# Side-chain replacements in a minibinder against peptide deformylase

Target, peptide deformylase from Tatumella: MDTMIFSIVQPEMQQPCLPVTQFDEQLAQDIATLQEAMQTHQESALAAIQLGIPKQIVAIDITDEQARRQQFVLINPVIVGYSEKTAIFREQCPSLPGETIETPRAVAVNVEYQDPQGRHQQLDAGGYLAVFLQHTLDHLHGRSPASYLSPLKKQRVLTRLKKQIKK

Starting binder: SPYPTEEEVKILIESLEKLLKETKDEDDIKVIKAALELLRNYPKLNKKQKGIANRQLFGLYEKYPEYFEDVDSVPKFYIVF

The two are predicted to dock like this:
Amino acid sequence: MDTMIFSIVQPEMQQPCLPVTQFDEQLAQDIATLQEAMQTHQESALAAIQLGIPKQIVAIDITDEQARRQQFVLINPVIVGYSEKTAIFREQCPSLPGETIETPRAVAVNVEYQDPQGRHQQLDAGGYLAVFLQHTLDHLHGRSPASYLSPLKKQRVLTRLKKQIKK
Amino acid sequence: SPYPTEEEVKILIESLEKLLKETKDEDDIKVIKAALELLRNYPKLNKKQKGIANRQLFGLYEKYPEYFEDVDSVPKFYIVF
Repeated sequence: MDTMIFSIVQPEMQQPCLPVTQFDEQLAQDIATLQEAMQTHQESALAAIQLGIPKQIVAIDITDEQARRQQFVLINPVIVGYSEKTAIFREQCPSLPGETIETPRAVAVNVEYQDPQGRHQQLDAGGYLAVFLQHTLDHLHGRSPASYLSPLKKQRVLTRLKKQIKK
Repeated sequence: SPYPTEEEVKILIESLEKLLKETKDEDDIKVIKAALELLRNYPKLNKKQKGIANRQLFGLYEKYPEYFEDVDSVPKFYIVF
């Protein structure tokens, strides 16, 4: 049974996620579930909340603009630095199916996180990796590309998404 | 549309083949070859692979815009998810 990806209209997607405090077998299972869903859905990045797991867990597996594969599992990630330079990116997301939203992003970020063993890590990211990190970490705080729209435009997106869901 | 049309794919392949013959940068050669492999199989690509192609095409366009004058839509391939 494939795990379904939550839409941003789900209340769970609108709330902050809990920090991981135990680096145990349940965490290992949650990571495996997340990575399996990325394979099943052909997604380059997912936050655990997109699978209904309200924990601060993110997985990234992208091939970047330099043809380099970049893979990360980030536990309790925090952006501790944003570049001053920003750009507008046209973002899609499996939690907003059919929507493309112009979203402002820093072109580089510094992220502090823990790996699956609880060891502290730091990542300086630029380019598309920086954008994927900002996009996916937003979900841990109940945010998405729709959070950057005016209230009217956001409501229009939510209305379209609700119509896609059978009631 | 954030994705090239069938006609645009053909033009992009020609642009990349010309760039490949003329560039000497080893890292760029790697990216050009990767992008060509994706474009030559474009109808069979899944969503993730199309995203990879777009990122590589946009990166090459930013560095060598003169090779992409026949495809005005490359700046629109700027997609993340």

All structures and effects on binding described here were computed, not measured.

1. Under the binder replacements Lys48 to Arg, Gln56 to Phe and Ile79 to Thr, the predicted interface became stronger. In the binder's third helix, Gln56 had rested against the target's Glu65, whereas the phenyl ring also covered Thr63 and Ala67. Thr79, in the C-terminal tail, kept its contact with the target's Gln92, added Arg90 and made a backbone hydrogen bond to Tyr128. Arg48 lacked the lysine's salt bridge to the target's Asp61. The added contacts may have outweighed that loss, though no single replacement could be credited. This variant became the best design so far.

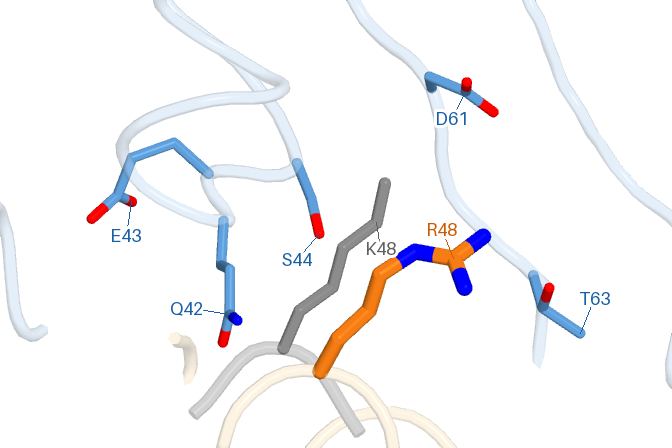
Lys48 to Arg near the target's Gln42, Glu43 and Asp61, with the old side chain in gray, the new one in orange and target residues in blue. Throughout, dashed lines are the polar contacts of just the one model drawn; the discussion ignores those that don't recur across predictions.

2. The binder was changed by Ile52 to Pro, and a large impairment of binding was predicted. Ile52 had lain against the target's Thr63, but the variant could not be placed on the target with confidence. Proline has no amide hydrogen to donate within a helix, so it probably distorted the third helix. It was not kept.

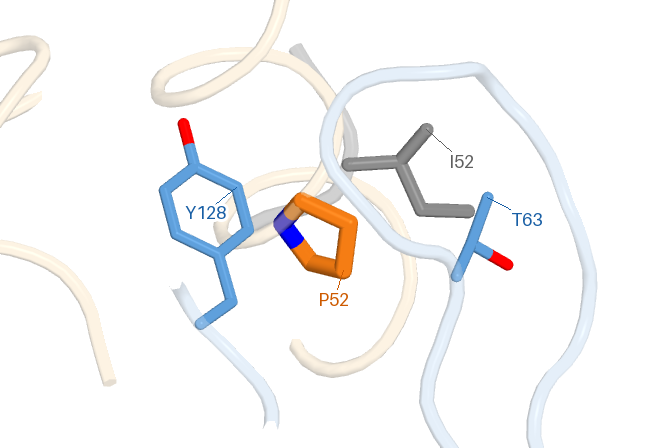
Ile52 to Pro, with the target's Thr63 and Tyr128.

3. With Ile52 to His, Arg55 to Gln and Phe81 to Tyr, the binder was predicted to bind far less tightly. Again no reliable complex emerged. Arg55 had hydrogen-bonded to the backbone of the target's Thr63 while lying along Tyr128 and Phe132, a span that the shorter glutamine might not cover. Crowding by His52 or a change at the terminal residue 81 could also have contributed. All three were discarded.

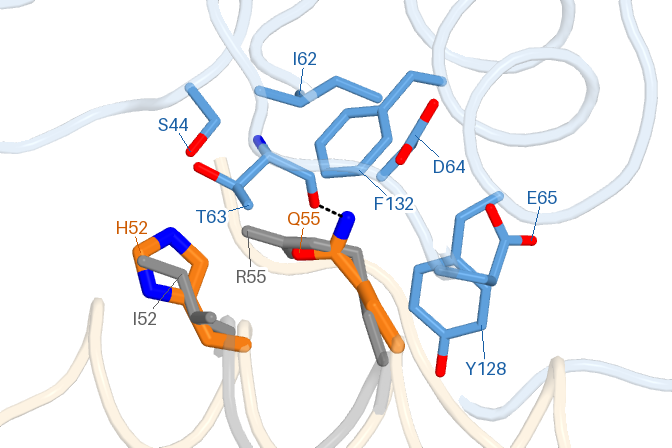
Arg55 to Gln and Ile52 to His, with target residues including Thr63, Glu65, Tyr128 and Phe132.

4. Under Tyr67 to Arg, the modelled interface became neither stronger nor weaker. Neither side chain at this binder loop position made a lasting contact with the target, which probably explains why the new charge mattered so little. Tyr67 was retained.

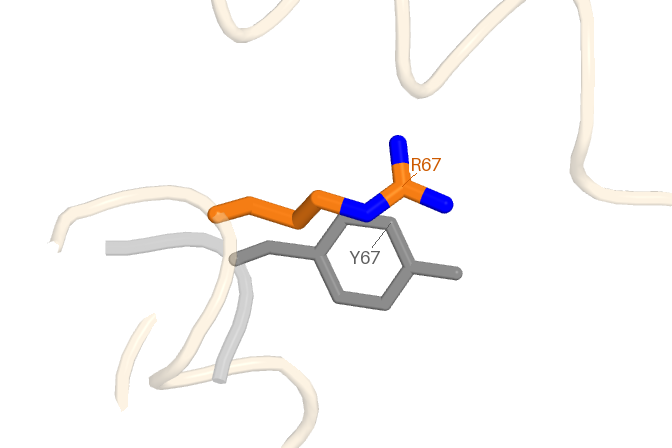
Tyr67 to Arg, with no target residue close enough to be drawn.

5. The binder was changed by Val31 to Tyr, and what followed was a large impairment of predicted binding. Val31, in the second helix, had touched the target's Gln66. Tyrosine reached Glu65 and Ala67 as well and hydrogen-bonded to the Glu65 backbone. These added contacts did not explain the outcome, although the bulky ring may have been hard to accommodate against this target loop. Valine stayed.

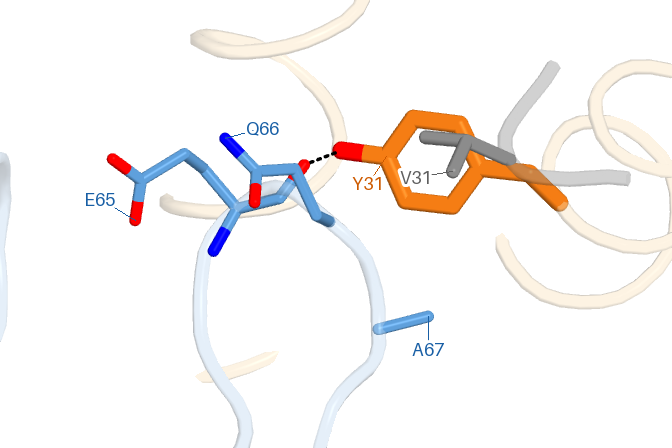
Val31 to Tyr beside the target's Glu65, Gln66 and Ala67.

6. With Phe56 to Met, Tyr78 to Trp and Thr79 to Asn, the binder was expected to hold the target less tightly. Met56 no longer reached the target's Thr63. Tyr78 had lain against the target's Phe89 and shared a backbone hydrogen bond with Arg90, but tryptophan only grazed that strand. Asn79 lost the hydrogen bond to the target's Tyr128. Each position gave something up, so the cost could not be apportioned, and the variant was set aside.

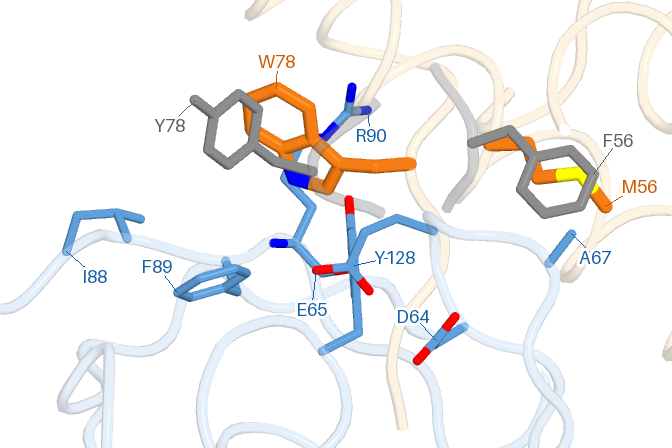
Phe56 to Met and Tyr78 to Trp, with target residues including Glu65, Ala67, Phe89 and Arg90.

7. Under Val31 to Ala, Arg48 to Leu and Phe58 to Trp, the computed interface became much weaker. Ala31 fell short of the target's Gln66, while Leu48 settled against Gln42 and Glu43. In the third helix, Trp58 kept the phenylalanine's contacts with the target's Glu65, Phe89 and Tyr128 and added Gly127. The binder's Tyr78, however, lost its hold on the target's Phe89 and Arg90, perhaps displaced by the larger ring. None of these replacements was adopted.

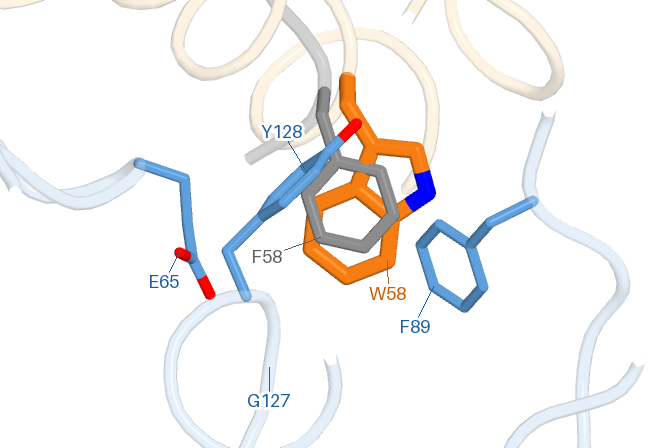
Phe58 to Trp among the target's Glu65, Phe89, Gly127 and Tyr128.

8. The binder was changed by Ile52 to Ala, and the prediction was enhanced binding. Alanine only brushed the target's Thr63, but the binder's Arg48 gained contacts with Glu43 and Asp61, and its Asn46 regained a hydrogen bond to Gln42. The binder's Tyr78 drew away from the target's Phe89. A small residue that favors helices may have let the third helix sit more snugly, a reading consistent with the earlier proline and histidine variants. This became the best design so far.

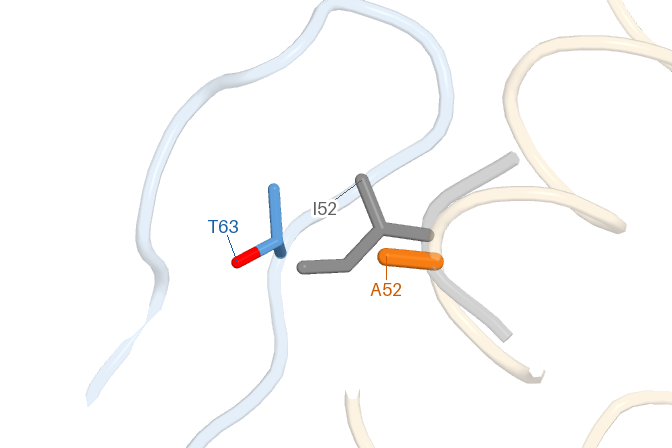
Ile52 to Ala opposite the target's Thr63.

9. With Phe56 to Trp, Tyr78 to Trp and Phe81 to Ser, the binder appeared in the prediction to bind far less tightly. Trp56 kept the contacts of the phenyl ring and added a hydrogen bond to the backbone of the target's Asp64, and Trp78 made a backbone hydrogen bond to Tyr128. Ser81 largely gave up the phenylalanine's packing against the target's Gln92, Phe132 and His135, and the gains made by the binder's Asn46 and Arg48 disappeared. New hydrogen bonds apparently did not compensate, and the variant was dropped.

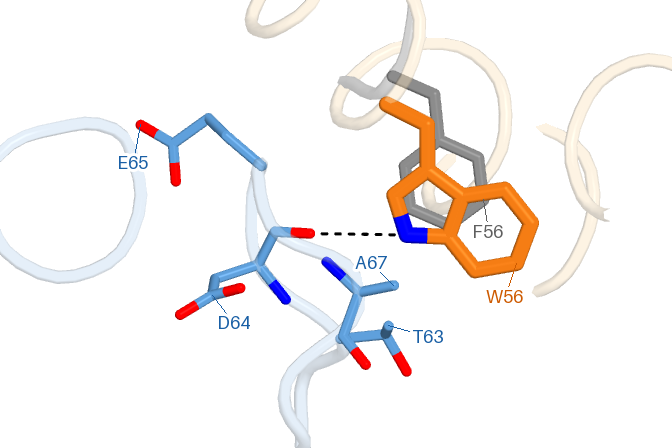
Phe56 to Trp beside the target's Thr63, Asp64, Glu65 and Ala67.

10. Under Phe56 to Lys, the predicted interface became weaker. Lysine kept only the contact with the target's Ala67, losing Thr63 and Glu65, and formed no salt bridge despite the acidic residues nearby. This patch seemed to reward a flat ring more than a complementary charge, although the tryptophan variant gave no sign that a larger ring helped. Phe56 remained.

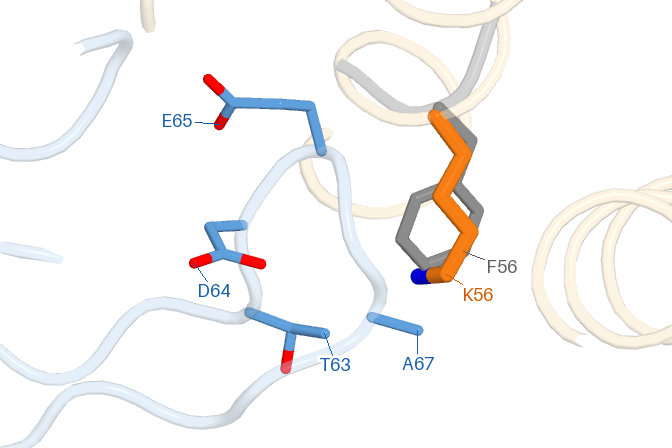
Phe56 to Lys, with the target's Thr63, Asp64, Glu65 and Ala67.

11. The binder was changed by Lys24 to Arg, Phe58 to Tyr and Phe81 to Ile, with no net effect on predicted binding. Position 24 had no stable contact with the target. Tyr58 lay against the target's Tyr128 as phenylalanine had, and Ile81 still met Phe132 and His135, though not Gln92. These conservative replacements seemed to preserve most of the packing, but they were not carried forward.

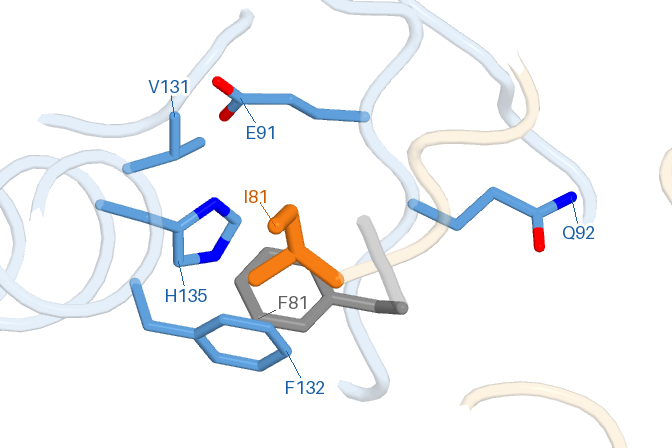
Phe81 to Ile near the target's Gln92, Phe132 and His135.

12. With Pro2 to Glu, Lys47 to Thr and Phe77 to Leu, the modelled binder bound less tightly. Glu2, near the N terminus, traded a contact with the target's Gln92 for a salt bridge to Arg90 and a contact with Thr100. Thr47, in the third helix, lost the salt bridge to the target's Glu43, and Leu77 lost a backbone hydrogen bond to Tyr128. The new ion pair apparently did not offset these losses, and the variant was rejected.

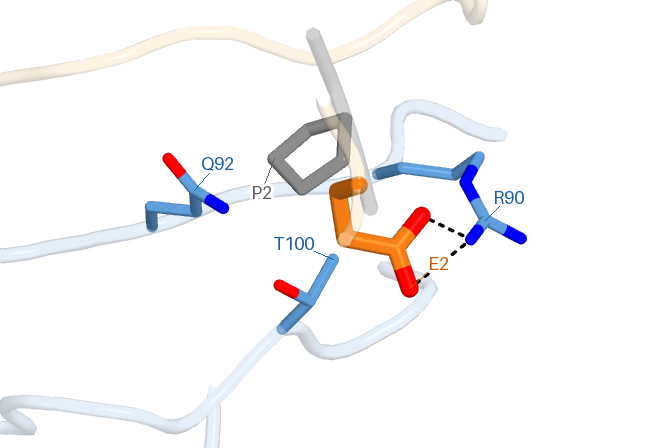
Pro2 to Glu, with the target's Arg90, Gln92 and Thr100.

13. Under Arg48 to Glu, Tyr78 to Asp and Val80 to Ala, the interface was predicted to weaken. Arg48 had by now formed a salt bridge with the target's Asp61 and hydrogen bonds to the backbones of Glu43 and Asp61, all of which glutamate lost. Val80 had nestled among the target's Phe89, Glu91, Tyr128, Val131 and Phe132, of which alanine reached only Tyr128. Asp78 did form a salt bridge with the target's Arg90. Charge reversal at an acidic patch and an underfilled hydrophobic site were both plausible causes, and nothing was kept.

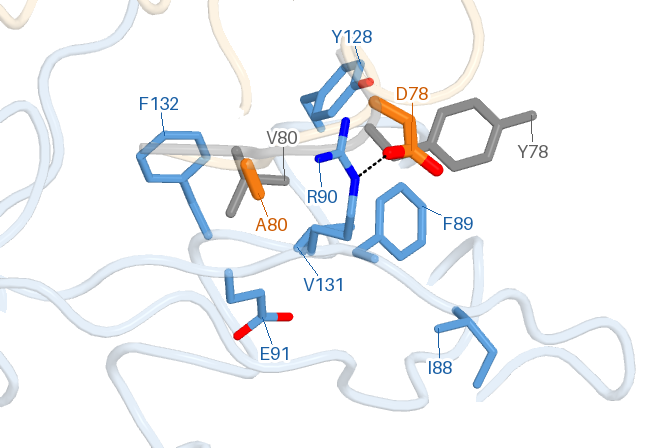
Val80 to Ala and Tyr78 to Asp, with target residues including Phe89, Arg90, Tyr128, Val131 and Phe132.

14. The binder was changed by Lys47 to Glu, and the computed result was impaired binding. The salt bridge to the target's Glu43 vanished, leaving only a faint contact with Gln42, and the binder's Arg48 lost its packing against Asp61. Made alone, this replacement suggested that position 47 benefits from a positive charge, in agreement with the threonine variant. Lysine was retained.

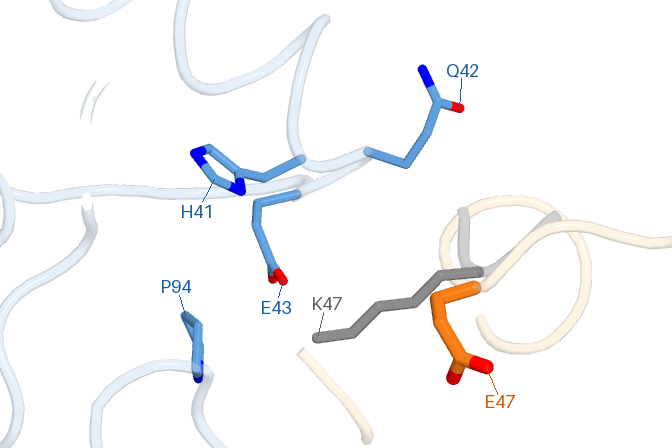
Lys47 to Glu near the target's Gln42 and Glu43.

15. With Pro4 to Phe, Asn54 to Thr and Pro75 to Asp, the binder was predicted to bind more tightly. None of the old residues had made a steady contact with the target, and neither did Phe4. Thr54 just reached the target's Tyr128, and Asp75, in the fourth helix, just reached Arg90. Elsewhere, the binder's Lys47 gained a backbone hydrogen bond to the target's Gln42 as Asn46 lost its own, and Ala52 closed onto Thr63. The contacts did not clearly explain the gain, which may have been indirect. The variant became the best design so far.

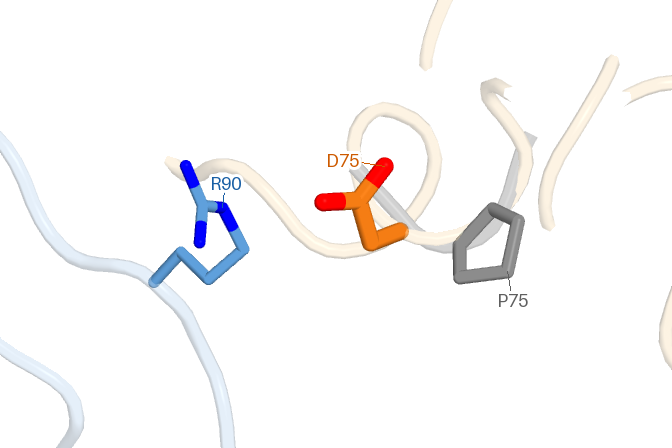
Pro75 to Asp near the target's Arg90.

16. Under Lys47 to Leu, Phe58 to Trp and Gly59 to Asp, the modelled interface became much weaker. Leu47 could form no salt bridge with the target's Glu43, and Trp58 kept Tyr128 but lost Glu65 and Phe89. Asp59, also in the third helix, pressed against the target's Glu65, bringing like charges together. The binder's Thr79 lost its contacts with the target's Arg90 and Tyr128. Both charge and bulk may have contributed, and the variant was discarded.

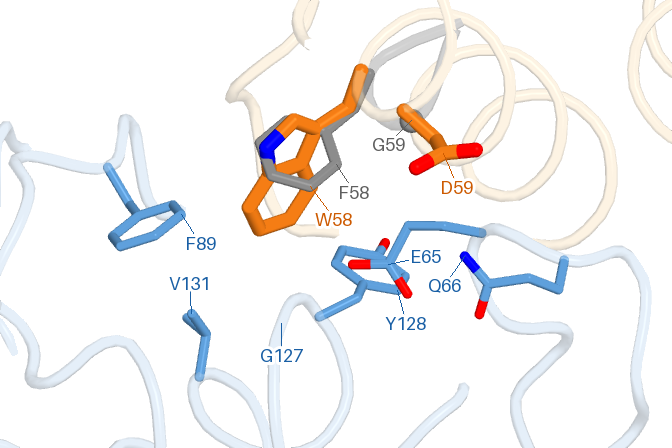
Phe58 to Trp and Gly59 to Asp, with target residues including Glu65, Phe89 and Tyr128.

17. The binder was changed by Lys47 to Gln, Phe58 to Val and Tyr78 to Asp, and predicted binding was greatly impaired. Gln47 offered the target's Glu43 a hydrogen bond in place of a salt bridge. Asp78 paired with the target's Arg90, but neither it nor Val58 touched Phe89, which both aromatic residues had met. The lost charge and lost packing may have acted together. These replacements were not adopted.

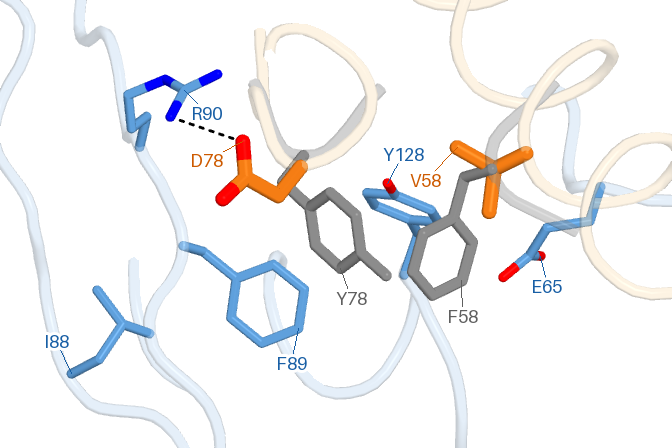
Tyr78 to Asp and Phe58 to Val, with target residues including Phe89, Arg90 and Tyr128.

18. With Arg48 to Phe, Phe58 to Ala and Asp75 to Glu, the binder was expected to bind about as tightly as before. Phe48 exchanged the arginine's polar bonds for packing against the target's Gln39, Gln42 and Glu43. Ala58 kept only a slight contact with the target's Tyr128, while the longer Glu75 lay against Arg90. Gains may have balanced losses, but neither Arg48 nor Phe58 appeared indispensable. The best design so far was unchanged.

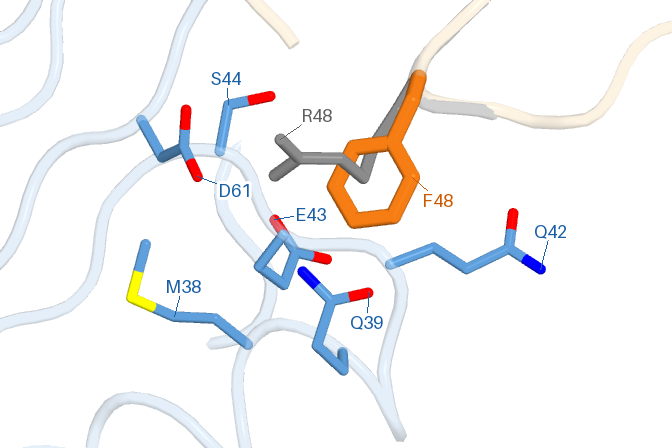
Arg48 to Phe near the target's Gln39, Gln42, Glu43 and Asp61.

The best design overall was variant 15, which was predicted to bind far better than the starting binder, with a confidently modelled interface. It carried Pro4 to Phe, Lys48 to Arg, Ile52 to Ala, Asn54 to Thr, Gln56 to Phe, Pro75 to Asp and Ile79 to Thr.

Final binder: SPYFTEEEVKILIESLEKLLKETKDEDDIKVIKAALELLRNYPKLNKRQKGAATRFLFGLYEKYPEYFEDVDSVDKFYTVF

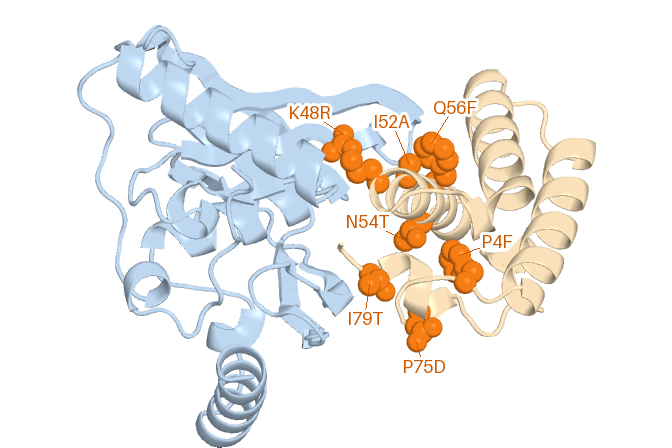
The whole final complex, with the target in pale blue, the binder in pale orange and side chains that differ from the start as orange spheres.

Along the binder's third helix, the predictions favored a positive charge at position 47 for the target's Glu43, a small alanine at 52 opposite Thr63, and phenylalanine at 56 across Thr63 to Ala67. Arg55 linked the target's Thr63 backbone to Tyr128 and Phe132, though it was never tested alone. Arg48 suited the target's Asp61 and Phe58 its Tyr128, but both positions accepted alternatives in some combinations. Toward the binder's C terminus, the favored arrangement had Tyr78, Thr79 and Val80 running along the target's Phe89 to Gln92, held by backbone hydrogen bonds, with the valine filling the hydrophobic site at Tyr128, Val131 and Phe132.

The clearest things to avoid in the binder were proline at 52, tyrosine at 31, lysine at 56 and glutamate at 47, each predicted to weaken binding on its own. Tryptophan at 56, 58 or 78, aspartate at 59 or 78, and neutral residues at 47 were also disfavored, though only in company with other replacements. Throughout, the predictions favored a close fit over added bulk or an extra polar bond.